Mutating an antibody Fv against the nitrite reductase small subunit NirD

The target, NirD from Gammaproteobacteria: MNSAALHLVAVTTPWQVVCRLTDIAPDTGVCAWHKGEQVALFRLGHSEQVFAISNYDPVGGANVLSRGIVGSIGERLVVASPLYKQHYDLQTGECLEDDSVTLKVWPVRVEQGDILLG

The starting Fv, with each chain numbered sequentially: VH: EVQLVESGGGLVQPGGSLRLSCAASGFDINNQAMHWVRQSPGKGLEWVARIVTSNGDTRYADSVKGRFTISADTSKNTAYLQMNSLRAEDTAIYYCSRKRYDKNVYTAYWGQGTLVTVSS VL: DIQMTQSPILLSASVGDRVTITCRASQDILHLLAWYQQRTNGSPRLLIYSTSKLASGVPSRFSGSRSGTDFTLTISSLQPEDEADYYCQQRFGYNFTFGAGTKVEIK

Structure prediction before any mutation:
Amino acid sequence: MNSAALHLVAVTTPWQVVCRLTDIAPDTGVCAWHKGEQVALFRLGHSEQVFAISNYDPVGGANVLSRGIVGSIGERLVVASPLYKQHYDLQTGECLEDDSVTLKVWPVRVEQGDILLG
Amino acid sequence: EVQLVESGGGLVQPGGSLRLSCAASGFDINNQAMHWVRQSPGKGLEWVARIVTSNGDTRYADSVKGRFTISADTSKNTAYLQMNSLRAEDTAIYYCSRKRYDKNVYTAYWGQGTLVTVSS
Amino acid sequence: DIQMTQSPILLSASVGDRVTITCRASQDILHLLAWYQQRTNGSPRLLIYSTSKLASGVPSRFSGSRSGTDFTLTISSLQPEDEADYYCQQRFGYNFTFGAGTKVEIK
Repeated sequence: MNSAALHLVAVTTPWQVVCRLTDIAPDTGVCAWHKGEQVALFRLGHSEQVFAISNYDPVGGANVLSRGIVGSIGERLVVASPLYKQHYDLQTGECLEDDSVTLKVWPVRVEQGDILLG
Repeated sequence: EVQLVESGGGLVQPGGSLRLSCAASGFDINNQAMHWVRQSPGKGLEWVARIVTSNGDTRYADSVKGRFTISADTSKNTAYLQMNSLRAEDTAIYYCSRKRYDKNVYTAYWGQGTLVTVSS
Repeated sequence: DIQMTQSPILLSASVGDRVTITCRASQDILHLLAWYQQRTNGSPRLLIYSTSKLASGVPSRFSGSRSGTDFTLTISSLQPEDEADYYCQQRFGYNFTFGAGTKVEIK
């Protein structure tokens, strides 16, 4: 492997394709692996709007958030943890019940049916 | 030891600008919700703005929208509040704060505050 | 904006008294309310989050409860160090509104 080819690969791939939009049923989540971490991806309805938060639920102590129930509380789009039902804001990672907890939120976008994480 | 230190307050005329800083030590501001809260003389606490440092999401109180901008520089471990078009009613002590989740510790940290005075 | 109406504005009580402070939300905010204490010349201190959960290091004489949109902070036996201003804050909306505050004085 020559250093020019390695350098070009590093420069040209700032985003990682992790799955297809069609891999996520409307209003559900899936787990993806990205940069050594489990990321919960959620799709809003039949749209191209996708959210990415840590899959680890620090209140429950397990990687379960992709299996949570998507919904809304007021203006907040949320996922309810399947373990203790606390709600995490999909846009900010903030736990609504425990304001000392904020999950990592990942940059995410959809291009030509691919879901990319930053 | 976790510390938040606000700076950048002072006396300014109406219509002027100031930039407040909130320097954090003892933790990284990565993946945090960082808040600015103010307290005017003889009044209670008023929430001003919040930034989520992981993705840059910002929210503002209606009283400051369009005039104030919250930001963070994770490489300097510092949050900022840019205040433009200042009014007399913006006179207050400005605090930054964050919540902390650490094993067996649920608390909020506040700085000492920095005084902003807007008067002719 | 969600409005938080706090009462009383001023409460004067003796050491050992049970005191209650109320905060009413202008709409349903579920259990998403916090209480803060601010002593004279001090920064605010988180007392209670999620209506009734005590923050770290907060004495057990502090408790919180909810009935609909009415939230209550109770100090079961007032101590001299509890002389302070107390504020509620809603965490339901994105504007994180505070109540106007309650001053608790030792008489």

All structures and binding outcomes here came from computation, and none was measured.

Given heavy-chain p.Asp102Leu in CDR-H3, the first design was expected to bind about as well as the starting Fv. Neither aspartate nor leucine made a lasting contact with NirD, which probably explained why exchanging a charge for a hydrophobic group mattered so little. The mutation was not kept.

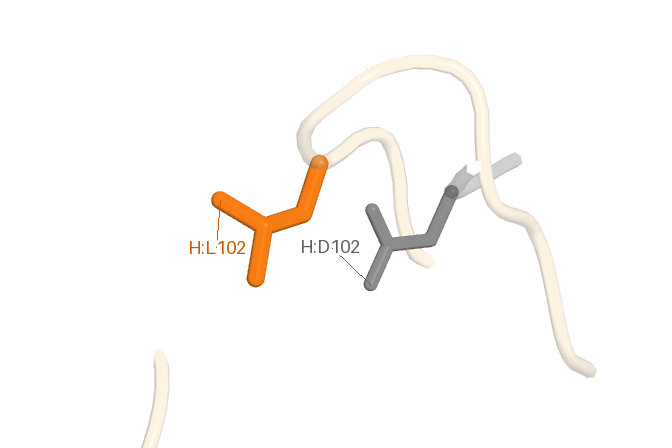
Heavy-chain p.Asp102Leu, with the old side chain in gray and the new in orange; target residues, blue in these close-ups, are too distant to be drawn here. Dashes in these pictures mark polar contacts in a single prediction; the text goes by what most predictions agree on, which may be fewer bonds.

Swapped together into the starting Fv, light-chain p.His31Ile, p.Arg91Asn and p.Tyr94Gln severely impaired predicted binding. His31 had hydrogen-bonded to target Glu97, Arg91 had formed a salt bridge with target Asp99, and Tyr94 had lain against target Glu75 and Arg76 while hydrogen-bonding to Asp89. The variant could not be placed reliably on NirD. Losing partners for these acidic residues was a plausible cause, but no single mutation could be blamed.

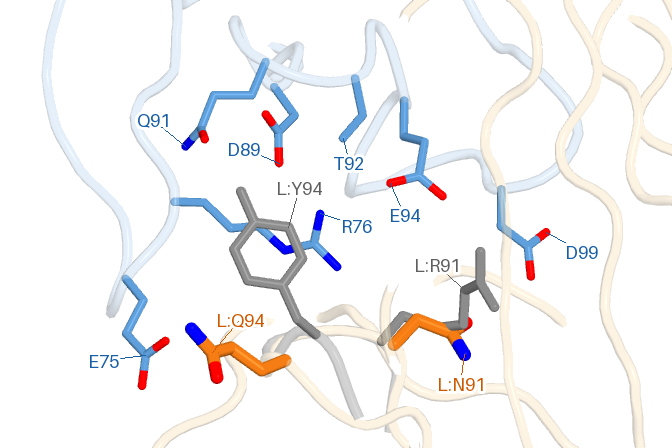
Light-chain p.Arg91Asn and p.Tyr94Gln, overlaid on the earlier complex near target Glu75, Arg76, Asp89 and Asp99.

The combination of heavy-chain p.Arg100Lys and p.Tyr106Trp with light-chain p.Leu32Ile appeared highly detrimental to modelled binding. Arg100 had only grazed target Ser100, Tyr106 had rested against target Asp98, and Leu32 against target Leu96 and Glu97. No dependable binding geometry emerged to explain the loss. Each mutation preserved chemical class but altered shape, so even conservative changes could be costly together.

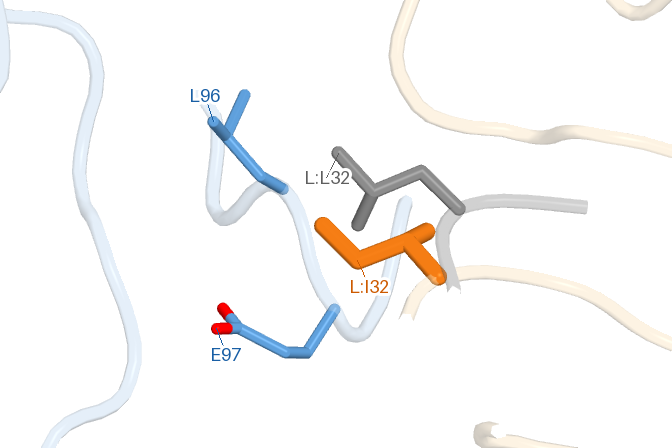
Light-chain p.Leu32Ile beside target Leu96 and Glu97.

Heavy-chain p.Tyr101Leu in CDR-H3 was a predicted gain for binding. Tyrosine had leaned on target Val101 and shared a main-chain hydrogen bond with target Ser100, whereas leucine merely brushed Ser100. The contacts did not explain the gain, although the ring may have fitted poorly against this loop. This became the best design so far.

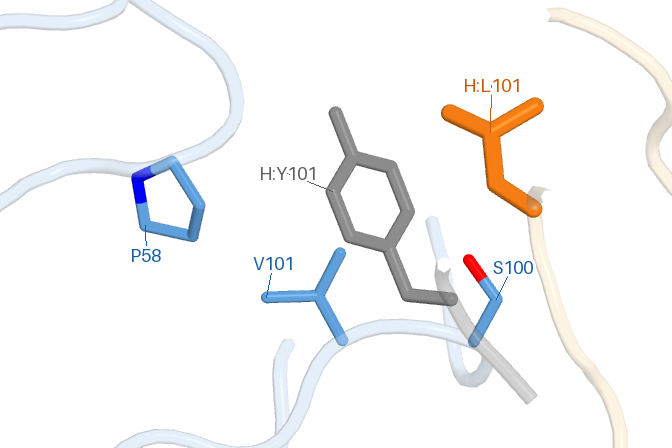
Heavy-chain p.Tyr101Leu with target Pro58, Ser100 and Val101.

Given heavy-chain p.Leu101Asn at the same position, the next design was expected to surpass the leucine version in binding. Asparagine lightly touched target Asp98 as well as Ser100, while heavy-chain Tyr106 lost contact with target Asp98 and light-chain Leu32 with target Glu97. A small amide plausibly suited these polar surroundings better than a hydrocarbon did. Asn101 was carried forward.

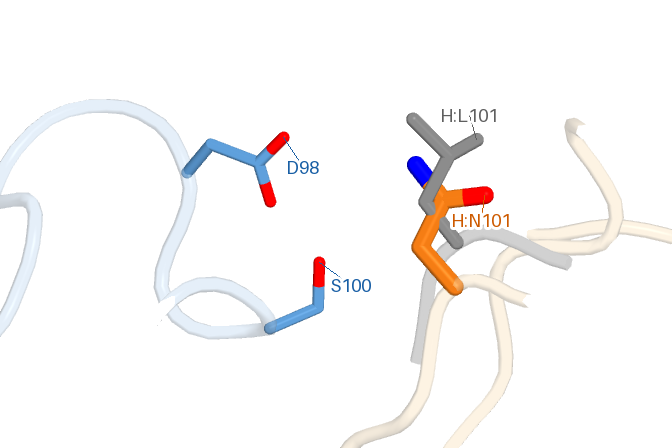
Heavy-chain p.Leu101Asn near target Asp98 and Ser100.

Swapped into the best design so far, heavy-chain p.Tyr106Lys in CDR-H3 left predicted binding essentially unaltered. Tyrosine had by then been hydrogen-bonding to target Asp99 and lying against Ser100, and lysine kept only the latter contact. The Fv moved, losing the salt bridge from heavy-chain Arg50 to target Glu94 but gaining a hydrogen bond from heavy-chain Arg59 to target Gln91. The changes may have balanced, and tyrosine stayed.

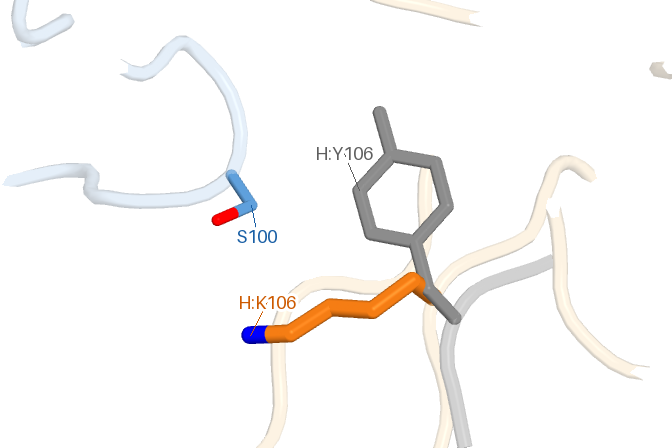
Heavy-chain p.Tyr106Lys by target Ser100, with the old Fv overlaid on the new complex.

Heavy-chain p.Tyr106Pro appeared detrimental to modelled binding. Proline also met target Ser100 without bonding to Asp99, and the Fv again moved, with heavy-chain Ser54 leaving target Lys104. Since lysine had lost the same hydrogen bond harmlessly, proline's rigid backbone or the lack of compensating contacts seemed likelier explanations.

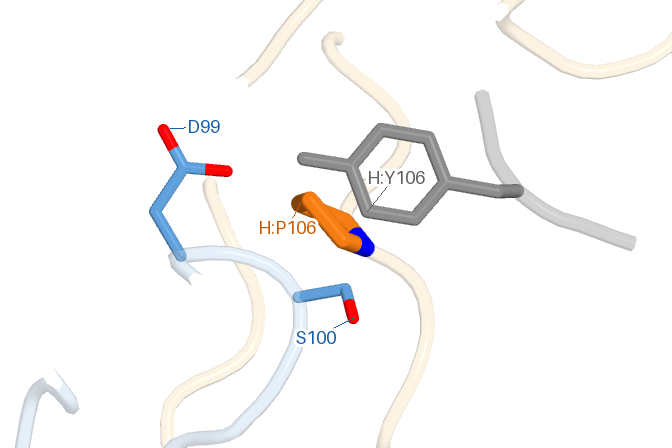
Heavy-chain p.Tyr106Pro near target Asp99 and Ser100, with the old Fv overlaid on the new complex.

Together, heavy-chain p.Asp57Leu and light-chain p.Phe92Trp and p.Phe96Tyr were a predicted loss for binding. In CDR-H2, Leu57 touched target Thr92 as aspartate had. In CDR-L3, Trp92 spread across target Ser72, Ile73, Arg76 and Leu96, but gave up phenylalanine's contact with Gly74 and its main-chain hydrogen bond to Arg76. Tyr96 turned faint contacts with target Arg76 and Glu94 into hydrogen bonds. These additions apparently did not offset the losses, which included heavy-chain contacts with target Lys104, though the individual effects remained unknown.

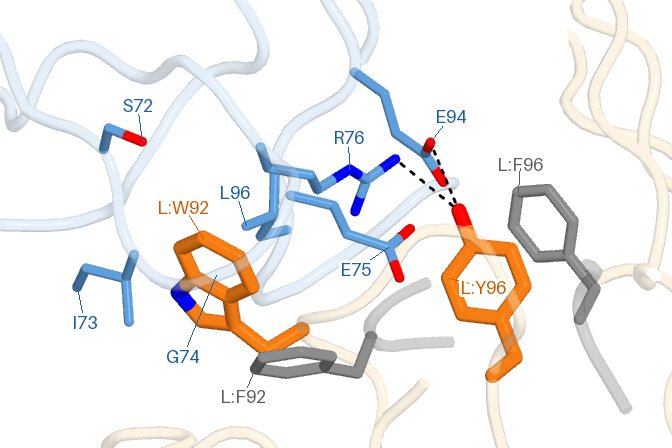
Light-chain p.Phe92Trp and p.Phe96Tyr among target Ile73, Gly74, Arg76, Glu94 and Leu96.

Given heavy-chain p.Asn101Met, the variant was expected to fall short of the best design so far in binding. Methionine skimmed target Asp98 and Ser100 just as asparagine had, so the contacts offered little explanation. Like the leucine comparison, however, the result suggested a preference for a compact polar group here.

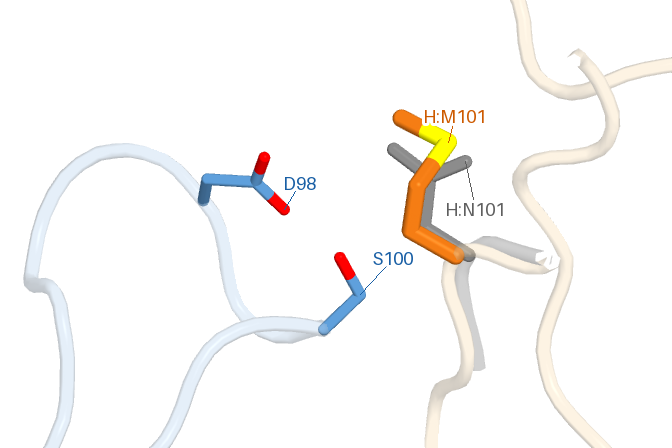
Heavy-chain p.Asn101Met near target Asp98 and Ser100.

Swapped into the best design so far, heavy-chain p.Tyr106Arg weakened predicted binding. Arginine hydrogen-bonded to target Ser100 in place of Asp99, and the Fv repositioned, breaking the salt bridge between heavy-chain Arg50 and target Glu94. Lysine had caused much the same rearrangement without penalty, so the contacts left the difference unexplained. Positive charge near this acidic loop did not guarantee a benefit.

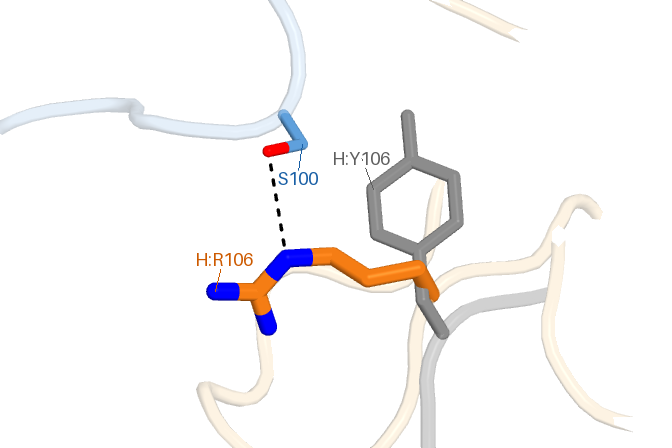
Heavy-chain p.Tyr106Arg by target Ser100, with the old Fv overlaid on the new complex.

Heavy-chain p.Arg50His and p.Val52Ala, combined with light-chain p.Phe92Ser, appeared strongly detrimental to modelled binding. In CDR-H2, His50 scarcely reached target Glu94, arginine's salt-bridge partner, and Ala52 touched target Thr102 instead of Thr92 and Glu94. Ser92 retained only glancing contacts where phenylalanine had covered target Ile73 and Gly74. Shrinking these side chains together probably removed both charge pairing and buried surface.

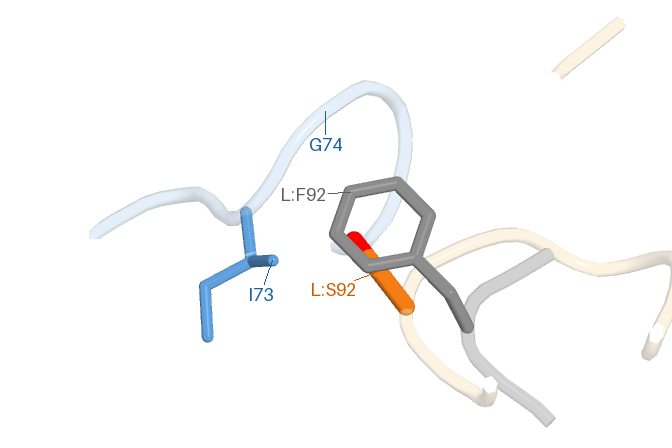
Light-chain p.Phe92Ser beside target Ile73 and Gly74.

Heavy-chain p.Val52Arg was predicted to be binding-neutral. Where valine had sat against target Thr92 and Glu94, arginine formed a salt bridge with Glu94, hydrogen-bonded to the Asp99 main chain and reached Ser100 and Thr102. The Fv also moved, and heavy-chain Ser54 lost its hold on target Lys104 and Val105. The new pairing seemed to be paid for elsewhere, and valine was retained.

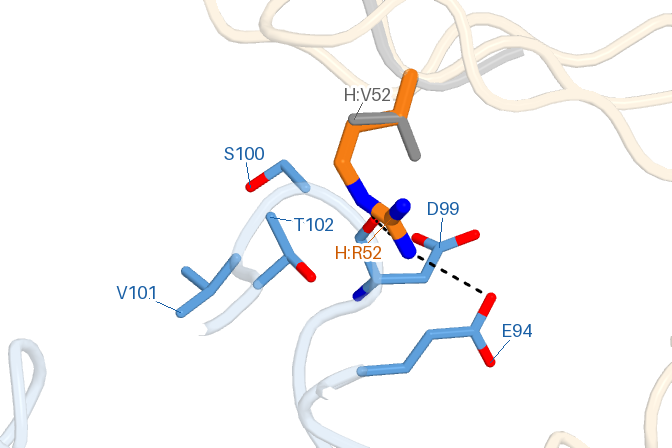
Heavy-chain p.Val52Arg with target Glu94, Asp99, Ser100 and Thr102, with the old Fv overlaid on the new complex.

Given heavy-chain p.Lys99His in CDR-H3, the variant was expected to roughly equal the best design so far in binding. Lysine had formed a salt bridge with target Asp99 and touched Ser100, while histidine lay against Asp99 and hydrogen-bonded to it. A full positive charge therefore seemed dispensable here, but the mutation was not adopted.

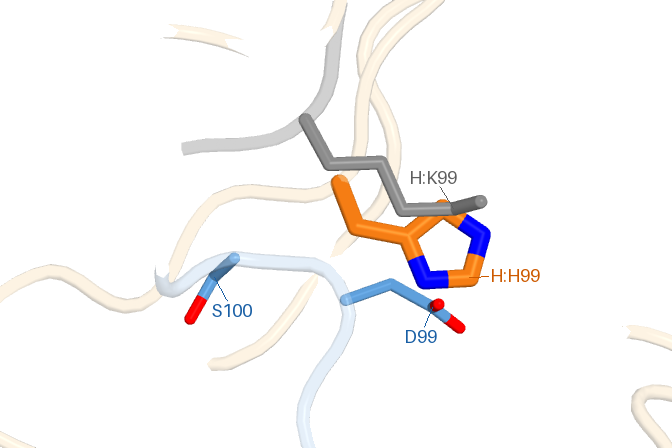
Heavy-chain p.Lys99His with target Asp99 and Ser100.

Swapped into the best design so far, light-chain p.Gly93Trp in CDR-L3 sharply reduced predicted binding. Tryptophan lay against target Gly74 and Glu75, but glycine's main-chain hydrogen bond to target Arg76 disappeared, as did the contacts of heavy-chain Ser54 with target Lys104 and Val105. Glycine permits close approach and unusual backbone angles, and the large ring probably disturbed that fit.

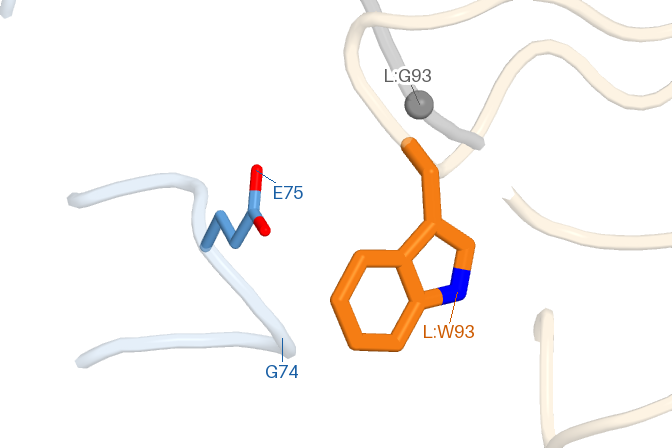
Light-chain p.Gly93Trp beside target Gly74 and Glu75.

Heavy-chain p.Ser54Phe, together with light-chain p.Leu32Asn and p.Tyr94Asp, appeared very damaging to modelled binding. In CDR-H2, Ser54 had touched target Lys104 and hydrogen-bonded to the Val105 main chain. Leu32 had covered target Leu96, and Tyr94 had hydrogen-bonded to target Asp89 and Gln91. The new complex was too uncertain to interpret. Phenylalanine lacks a hydroxyl, asparagine is a poor partner for leucine, and aspartate could repel target Glu75 and Asp89, so any of them might have contributed.

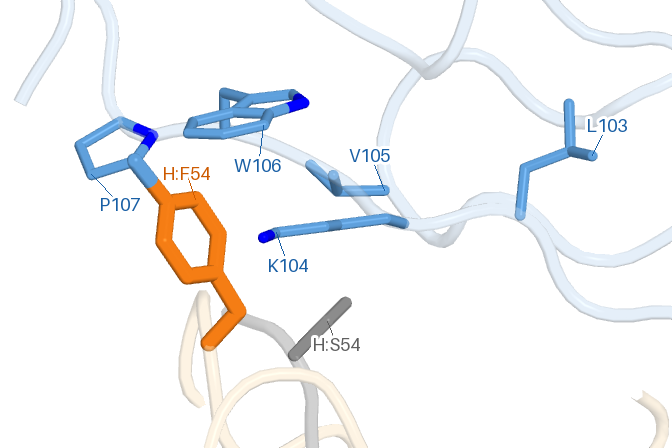
Heavy-chain p.Ser54Phe near target Leu103, Lys104 and Val105.

Jointly, heavy-chain p.Ala33Val, p.Ser54Gln and p.Lys99Met were a predicted gain for binding. In CDR-H1, alanine had hardly reached target Glu94 and Thr102, whereas Val33 pressed against Asp99. Gln54 traded serine's bond to target Val105 for a hydrogen bond to Thr102 and lay along Leu103 and Lys104. Met99 stayed against target Asp99 without a salt bridge, and heavy-chain His35 now hydrogen-bonded to that carboxylate. A closer fit that still gave Asp99 a polar partner may have helped, although credit belonged only to the set. All three mutations were kept.

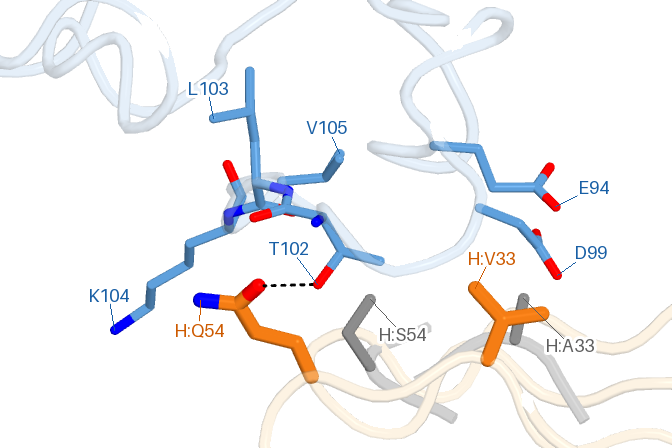
Heavy-chain p.Ser54Gln and p.Ala33Val with target Asp99, Thr102, Leu103 and Lys104.

That design was the best overall, with a confidently modelled interface and far better predicted binding than the starting Fv. It carried heavy-chain p.Ala33Val, p.Ser54Gln, p.Lys99Met and p.Tyr101Asn, with the light chain unchanged.

The final sequence: VH: EVQLVESGGGLVQPGGSLRLSCAASGFDINNQVMHWVRQSPGKGLEWVARIVTQNGDTRYADSVKGRFTISADTSKNTAYLQMNSLRAEDTAIYYCSRMRNDKNVYTAYWGQGTLVTVSS VL: DIQMTQSPILLSASVGDRVTITCRASQDILHLLAWYQQRTNGSPRLLIYSTSKLASGVPSRFSGSRSGTDFTLTISSLQPEDEADYYCQQRFGYNFTFGAGTKVEIK

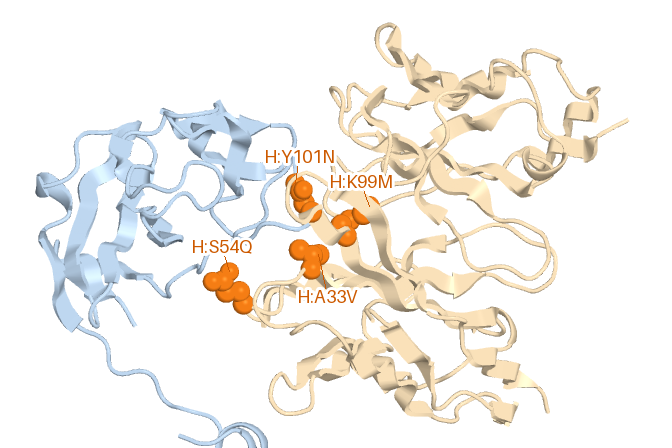
The final complex, with NirD in pale blue, the Fv in pale orange and the side chains that differ from the start as orange spheres.

For this target, the predictions favored keeping CDR-L3 intact against the strand residues Ile73, Arg76 and Asp89. That meant light-chain phenylalanine at 92, glycine at 93 and tyrosine at 94, with Leu32 covering target Leu96 nearby, although only the glycine was tested alone. The best design met target Glu94 with heavy-chain Arg50, and target Asp99 with light-chain Arg91 and heavy-chain His35, flanked by hydrophobic heavy-chain Val33 and Met99. The clearest single-site preference was for a small polar residue at heavy-chain 101, where asparagine ultimately hydrogen-bonded to target Asp98. Amides at heavy-chain 54 and 55 supplied hydrogen bonds along the target loop from Thr102 to Val105.

The predictions argued against bulk at light-chain 93, proline or arginine at heavy-chain 106, and replacing several established contact residues at once. They also gave no reward for simply adding positive charge against this acidic surface, and favored side chains that fitted locally while preserving the rest of the interface.